# Side-chain replacements in a nanobody against a Bacillota cupin

The target is a cupin from Bacillota: MKITKIDLTRELPQETDFIFSEKPVQGARLGKSGNNLYICSPRRYKLYTDASDTVSFLEGSGHFKWARGEKDFTAGDTFLVQECGEYEINGACTFIVLRD

The starting nanobody, numbered sequentially along its chain: EVQLVESGGGLVQPGGSLTLSCAASGFTFSNRVVAWYRQAPGKKRELVAYIYGGGSTRYMKSVKGRFTISRDNAKNSVYLQMNSLRAEDTAVYYCAARPSFMKSLYWGQGTLVTVSS

Modelled complex:
Amino acid sequence: MKITKIDLTRELPQETDFIFSEKPVQGARLGKSGNNLYICSPRRYKLYTDASDTVSFLEGSGHFKWARGEKDFTAGDTFLVQECGEYEINGACTFIVLRD
Amino acid sequence: EVQLVESGGGLVQPGGSLTLSCAASGFTFSNRVVAWYRQAPGKKRELVAYIYGGGSTRYMKSVKGRFTISRDNAKNSVYLQMNSLRAEDTAVYYCAARPSFMKSLYWGQGTLVTVSS
Repeated sequence: MKITKIDLTRELPQETDFIFSEKPVQGARLGKSGNNLYICSPRRYKLYTDASDTVSFLEGSGHFKWARGEKDFTAGDTFLVQECGEYEINGACTFIVLRD
Repeated sequence: EVQLVESGGGLVQPGGSLTLSCAASGFTFSNRVVAWYRQAPGKKRELVAYIYGGGSTRYMKSVKGRFTISRDNAKNSVYLQMNSLRAEDTAVYYCAARPSFMKSLYWGQGTLVTVSS
């Protein structure tokens, strides 16, 4: 798995485009809009990708953790997550996962 | 009590300028993403611009280069400077933010901007 900081070059979906679950998922607010995810996580959120994810952070700070590394993030950062696998987003944060 | 109050809307000619304000009470903007949305008659509410807690900004293509979002944490306020206004900018403008980490967006009541010759 490879996680690279990139520039955000597209408009993000609006929060109002997402349908949020009534109950927390992994302790977080999870919204869905097609394949895209909107996540407000208070501590830790685990994700799995079978292709690539673009992850854009709106609020908070913390770090990615995956089998072979860690990488810090802060609000305003965007990352490309490539190669199949599991990764964690650790820290209180709000982020969008683009999968389209 | 959490409250967002927009102000500064009005009638303006095409090519004109207007500054909108959003003041928060009951929570602080200092570490929040704050957004301006707008809703034209018969249209769904759309994102216009947003500002991160650290001051970085993003704009919709239709307003980039004409609109500027800014924040003043000391006044717990966010602003939208609108220049080179067009008739298509006519809408009710809303300020939106989450008052705490796990909450959904809160909205103000909106302020009307009319761009008409």

All structures and effects described here come from computation, and none was measured in an experiment.

## 1. Y52V

Y52V, in the binder's CDR2, is predicted to weaken binding relative to the starting design. The tyrosine lies against target L58 and G76, and with valine the model cannot place the nanobody reliably. Glycine leaves its backbone exposed for a flat ring to cover, and the short, branched valine probably cannot reach that surface.

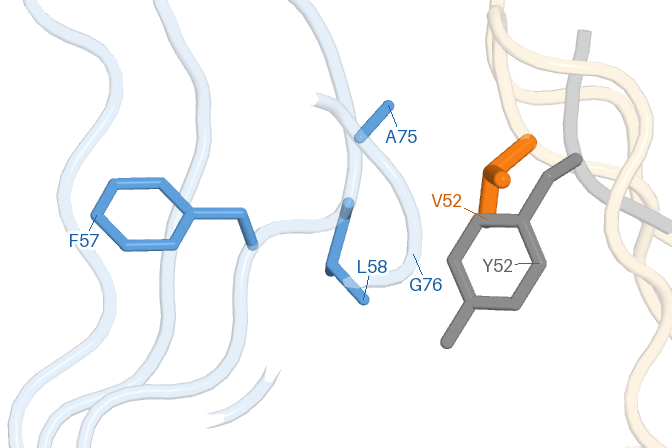
Y52V beside target F57, L58, A75 and G76, with the old side chain gray, the new one orange and target residues blue. In every panel, a dashed line is a polar contact in that particular model; the discussion ignores those that don't recur across predictions.

## 2. R98F+F101I

With R98F+F101I in CDR3, the modelled interaction is about as strong as before, and the starting design remains the running best. The nanobody, however, sits differently. Binder R98 had a salt bridge to target E15 and a hydrogen bond to Y38, whereas F98 rests on target I19. Binder F101 covered the target patch around C40 and C93, while I101 finds no lasting partner. Similar outcomes can conceal different interfaces.

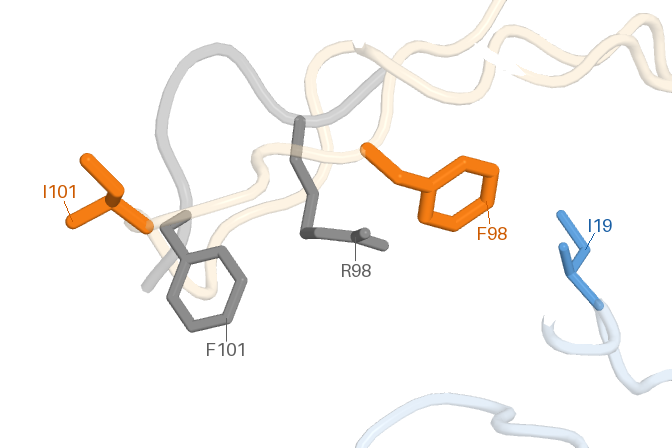
R98F+F101I near target I19, with the old binder laid onto the new pose.

## 3. R32F

The modelled interaction gets much weaker with R32F in CDR1. Binder R32 forms a salt bridge with target E59, and the candidate has no dependable placement. Phenylalanine keeps bulk but offers a carboxylate neither positive charge nor a hydrogen-bond donor, which suggests that the charge pair matters.

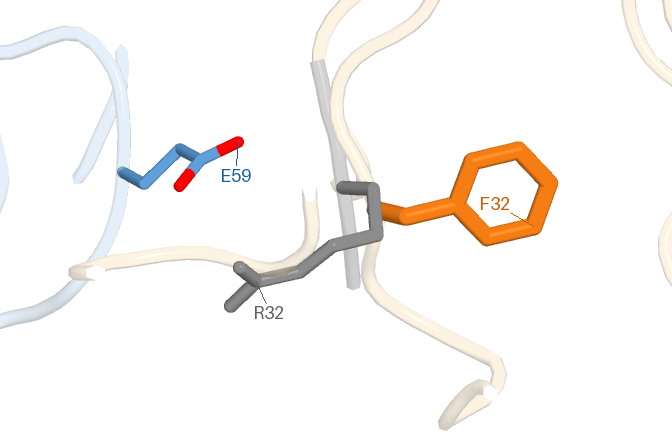
R32F and target E59, with the variant laid onto the earlier design's pose.

## 4. F101P

F101P weakens predicted binding. The binder's phenylalanine spreads across target C40, S41, P42, A92 and C93, a largely nonpolar patch, and with proline the arrangement of the complex becomes uncertain. Proline presents less surface and also restricts the backbone, so either lost packing or a distorted CDR3 could be responsible.

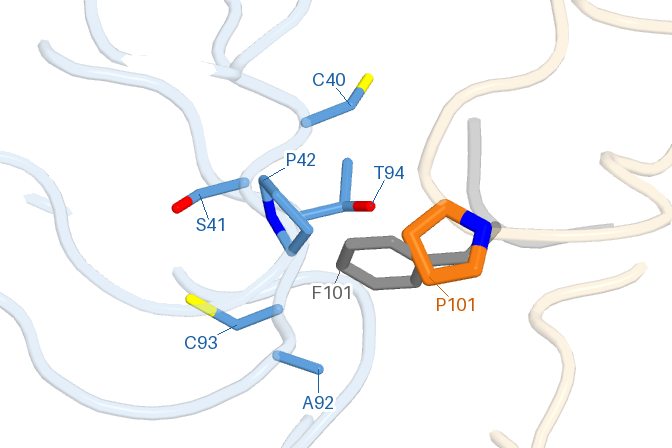
F101P with target C40, S41, P42, A92, C93 and T94.

## 5. S104Y

S104Y in CDR3 leaves predicted binding essentially unchanged and is not kept. The serine only grazes target E15 and R29, while the tyrosine settles against R29. Aromatic rings often pair well with arginine, but here the added contact brings no evident benefit.

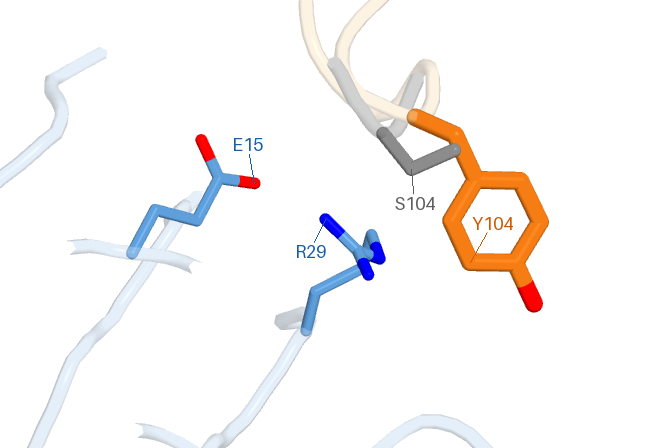
S104Y alongside target E15 and R29.

## 6. F101I+S104P

With F101I+S104P, the modelled interaction gets much stronger, and this candidate becomes the running best. Binder I101 keeps the ring's contacts with target C40, P42 and C93, though not those with S41 and A92. Binder P104, like the serine, only brushes target R29.

These contacts do not explain the gain. Isoleucine may fit the nonpolar patch more comfortably, or proline may hold CDR3 in a useful shape. Neither replacement is tested alone, so the credit belongs to the pair.

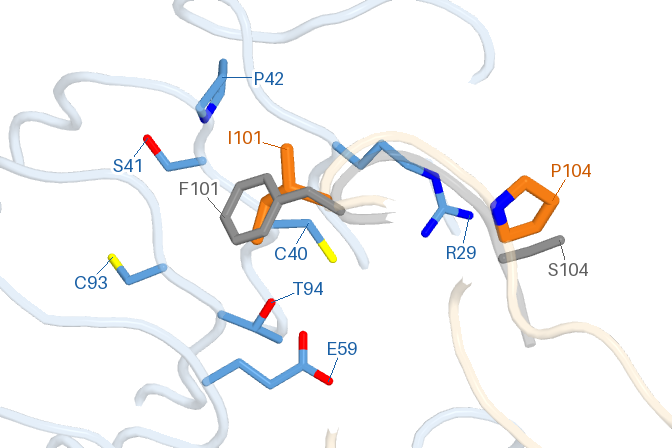
F101I+S104P among target R29, C40, S41, P42, E59, C93 and T94.

## 7. S30G

S30G in CDR1 is predicted to weaken binding relative to the new running best. Neither serine nor glycine holds a contact with the target, and the candidate even gains a backbone hydrogen bond between binder R45 and target Q14. The contacts leave the loss unexplained, although glycine could make the loop carrying binder R32 more mobile.

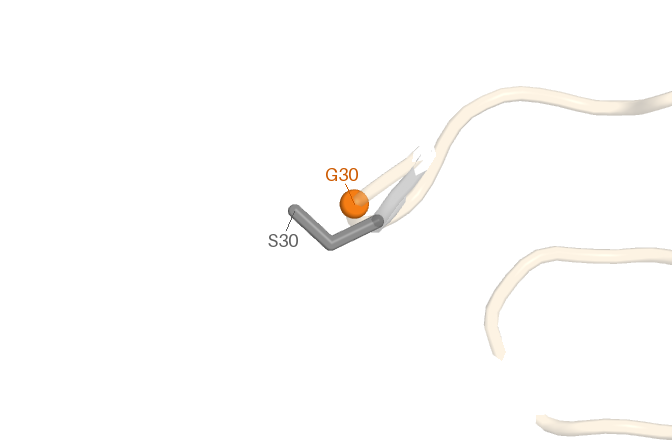
S30G, with no target residue close enough to be drawn.

## 8. Y50R+P104E

Predicted binding holds about level with Y50R+P104E, so neither replacement is carried forward. In CDR2, Y50 only skims target L12 and L58, whereas R50 leans on L58 and hydrogen-bonds to the backbone of target P13. Binder E104 stays at the fringe of target R29, as the proline did, despite their opposite charges.

Elsewhere, binder R45 gains a backbone hydrogen bond to target Q14, and binder M60 loses touch with target E11. The gains and losses may cancel.

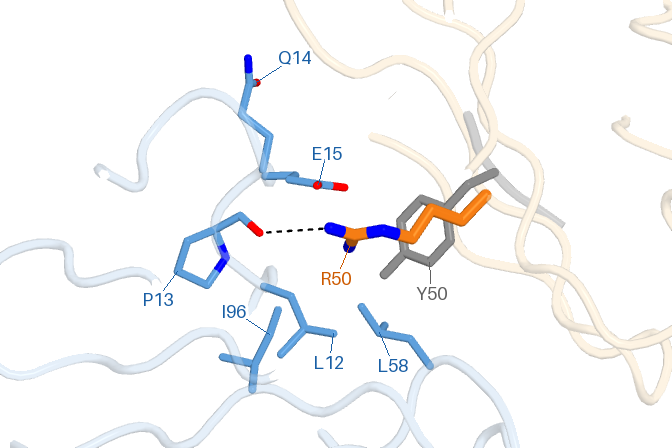
Y50R with target L12, P13, Q14, E15, L58 and I96.

## 9. T57A

T57A in CDR2 is predicted to strengthen binding, and it joins F101I+S104P in the running best. Position 57 has no persistent target contact before or after, but binder R98 picks up a salt bridge with target E59. The effect therefore looks indirect: the smaller side chain may let the nanobody settle a little differently.

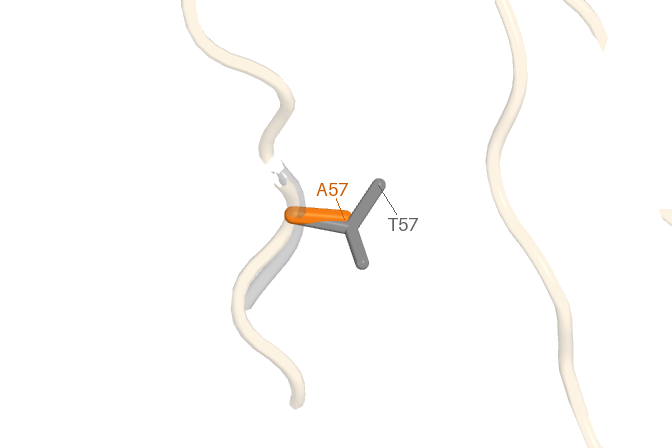
T57A, with no target residue near enough to appear.

## 10. R58I

The modelled interaction gets weaker with R58I in CDR2. The arginine lies along target L8 and donates a hydrogen bond to its backbone, and isoleucine keeps neither contact. A hydrophobic residue might seem a natural partner for leucine, but this position appears to need arginine's reach, its polar tip, or both.

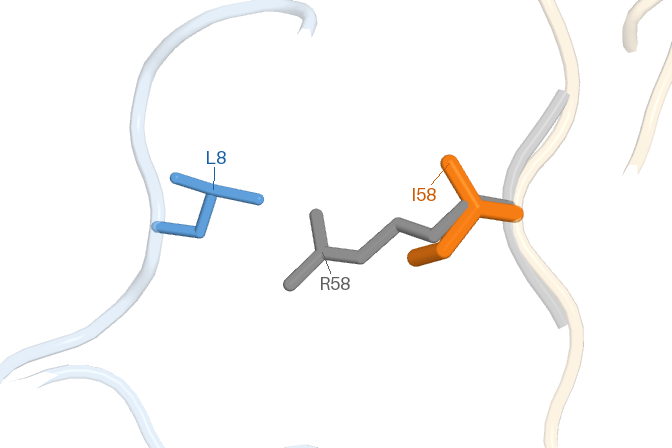
R58I next to target L8.

## 11. Y50S+L105W

Y50S+L105W greatly weakens predicted binding. In the running best, binder Y50 lightly touches target L8, L12 and L58, and L105 in CDR3 rests against target E15. The candidate yields no trustworthy arrangement to compare. Serine could leave a gap and tryptophan could crowd the target helix at E15, but their effects cannot be separated.

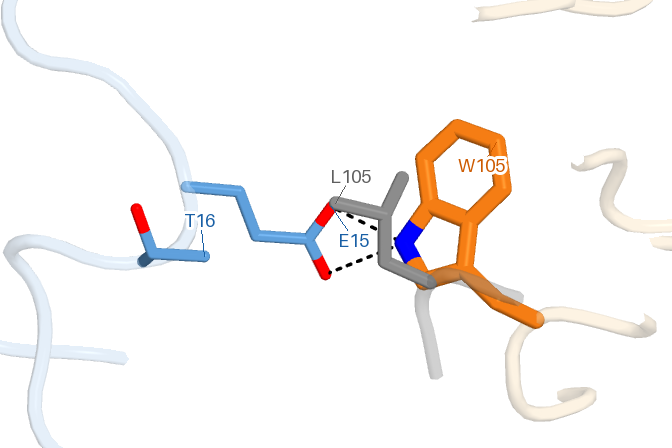
L105W beside target E15 and T16.

## 12. K103D

With K103D in CDR3, the modelled interaction gets stronger, and the replacement enters the running best. The lysine hardly reaches target R29, while the aspartate engages it through a backbone hydrogen bond. Exchanging a positive charge for a negative one near arginine plausibly eases the loop's approach, although no salt bridge appears there.

The framework gains too: binder Y37 meets target Q14 and T16, and binder K44 pairs with target D17. The Q14 and D17 contacts were also present in the starting design.

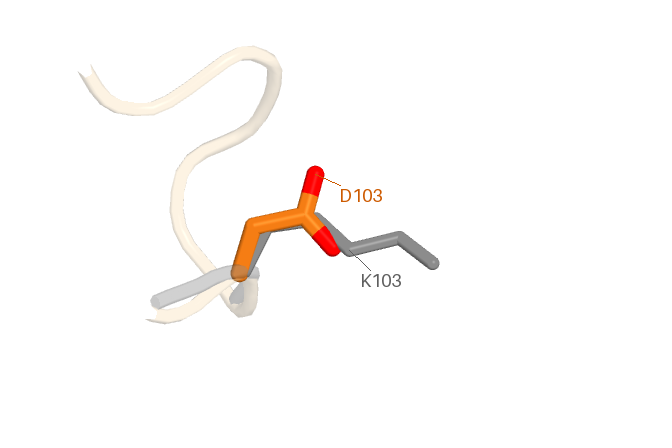
K103D, with no target residue within drawing distance.

## 13. L105R

L105R is predicted to weaken binding sharply. Arginine preserves the leucine's contact with target E15 and adds a salt bridge to it. Meanwhile, binder Y37 and R45 lose their hold on target Q14, and binder K44 loses its salt bridge to target D17. The longer, charged side chain may shift the framework away from this stretch of the target, costing more than the new pair provides.

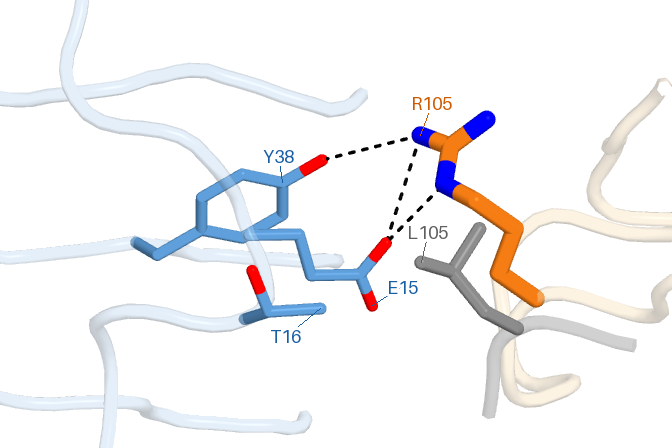
L105R with target E15, T16 and Y38.

## 14. R98I+M102L

The modelled interaction becomes far weaker with R98I+M102L in CDR3. The nanobody adopts another pose, in which I98 lies against target I19 and the arginine's bonds to target E15 and Y38 are gone. Binder M102 had nestled against target A28, R29 and P42, but L102 makes no consistent contact. This candidate alone cannot show how much each replacement costs.

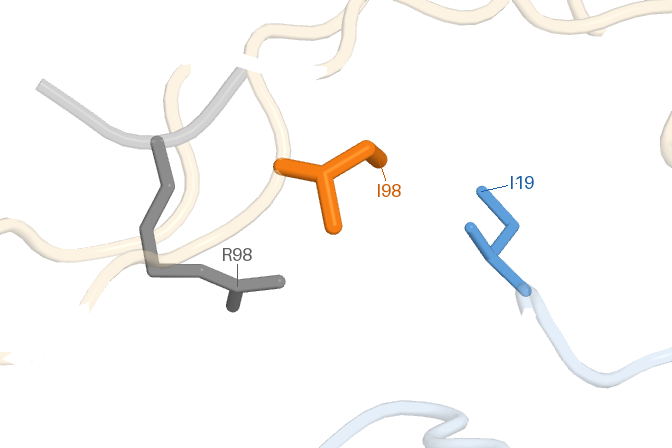
R98I near target I19, with the old binder superimposed on the new pose.

## 15. M102V

M102V causes a large drop in predicted binding. Valine still touches target P42 but gives up the methionine's contacts with A28 and R29. Farther away, binder K44 loses its salt bridge to target D17, and binder R45 and R58 lose their hydrogen bonds to target Q14 and L8, respectively. Methionine's long, flexible chain probably spans a surface that valine cannot, helping to seat the whole nanobody.

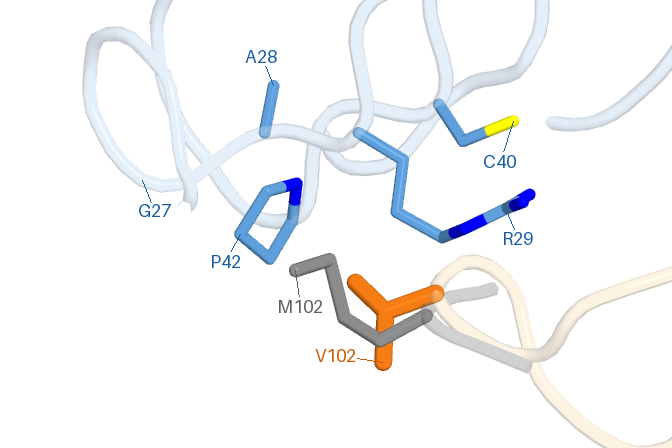
M102V among target G27, A28, R29, C40 and P42.

## 16. R98L

With R98L, the modelled interaction gets much weaker. Leucine removes a positive charge that sat close to target R29, but it also forfeits the salt bridge to target E15 and the hydrogen bond to Y38. The pose changes, bringing L98 against target I19. The polar bonds seem to be worth more than any relief from repulsion.

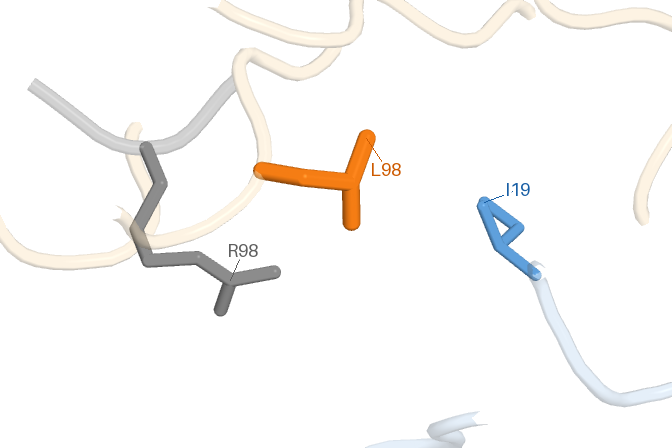
R98L and target I19, with the old binder laid onto the new pose.

## 17. R98I

R98I on its own is predicted to weaken binding greatly. Again the bonds to target E15 and Y38 give way to contact with I19 in a different pose, so this replacement does not need M102L to cause a large loss. Every candidate with a nonpolar residue at 98 sits differently, suggesting that arginine helps set the orientation. Only R98F+F101I, made from the starting design, moves without a predicted cost.

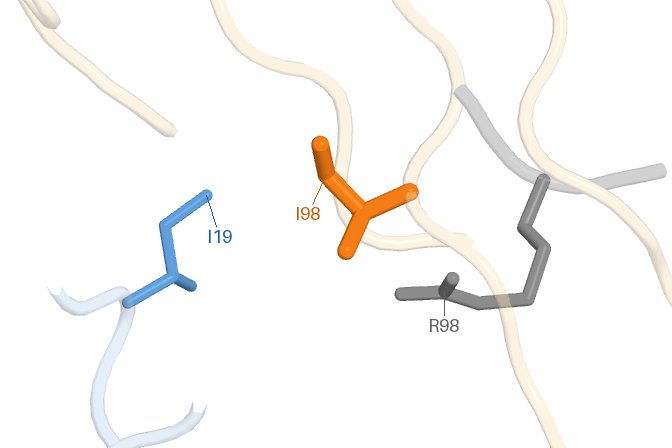
R98I beside target I19, with the old binder overlaid on the new pose.

## The overall best design

The best design is candidate 12, which carries T57A+F101I+K103D+S104P and is predicted to bind much more strongly than the starting design. Its interface is modelled with confidence.

Its sequence is: EVQLVESGGGLVQPGGSLTLSCAASGFTFSNRVVAWYRQAPGKKRELVAYIYGGGSARYMKSVKGRFTISRDNAKNSVYLQMNSLRAEDTAVYYCAARPSIMDPLYWGQGTLVTVSS

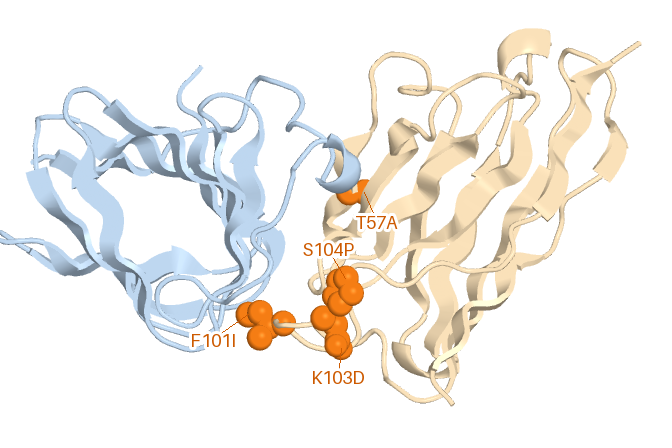
The whole final complex, with the target pale blue, the binder pale orange and the side chains that differ from the start as orange spheres.

## What this target wants from a binder

The predictions favor arginine at binder positions 32, 58 and 98. R32 pairs with target E59, R58 reaches the backbone of target L8, and R98 engages target E15 and Y38. For packing, they favor a ring at 52 over target L58 and G76, a long methionine at 102 across target A28, R29 and P42, and leucine at 105 against target E15.

Isoleucine at 101, which in the final model covers target C40, S41, P42, A92 and C93, is favored together with proline at 104. So are aspartate at 103, near target R29, and alanine at 57, which seems to act indirectly. The final interface also includes binder V33 against target L58 and E59, and framework residues Y37, K44, R45, L47, M60, K61 and W107 along the target stretch from E11 to D17, although none of these is varied.

The predictions argue against nonpolar substitutes for R32, R58 and R98, valine at 52 or 102, proline at 101, glycine at 30, arginine at 105 and the pair Y50S+L105W. They favor keeping the whole interface seated over adding a contact at the expense of others.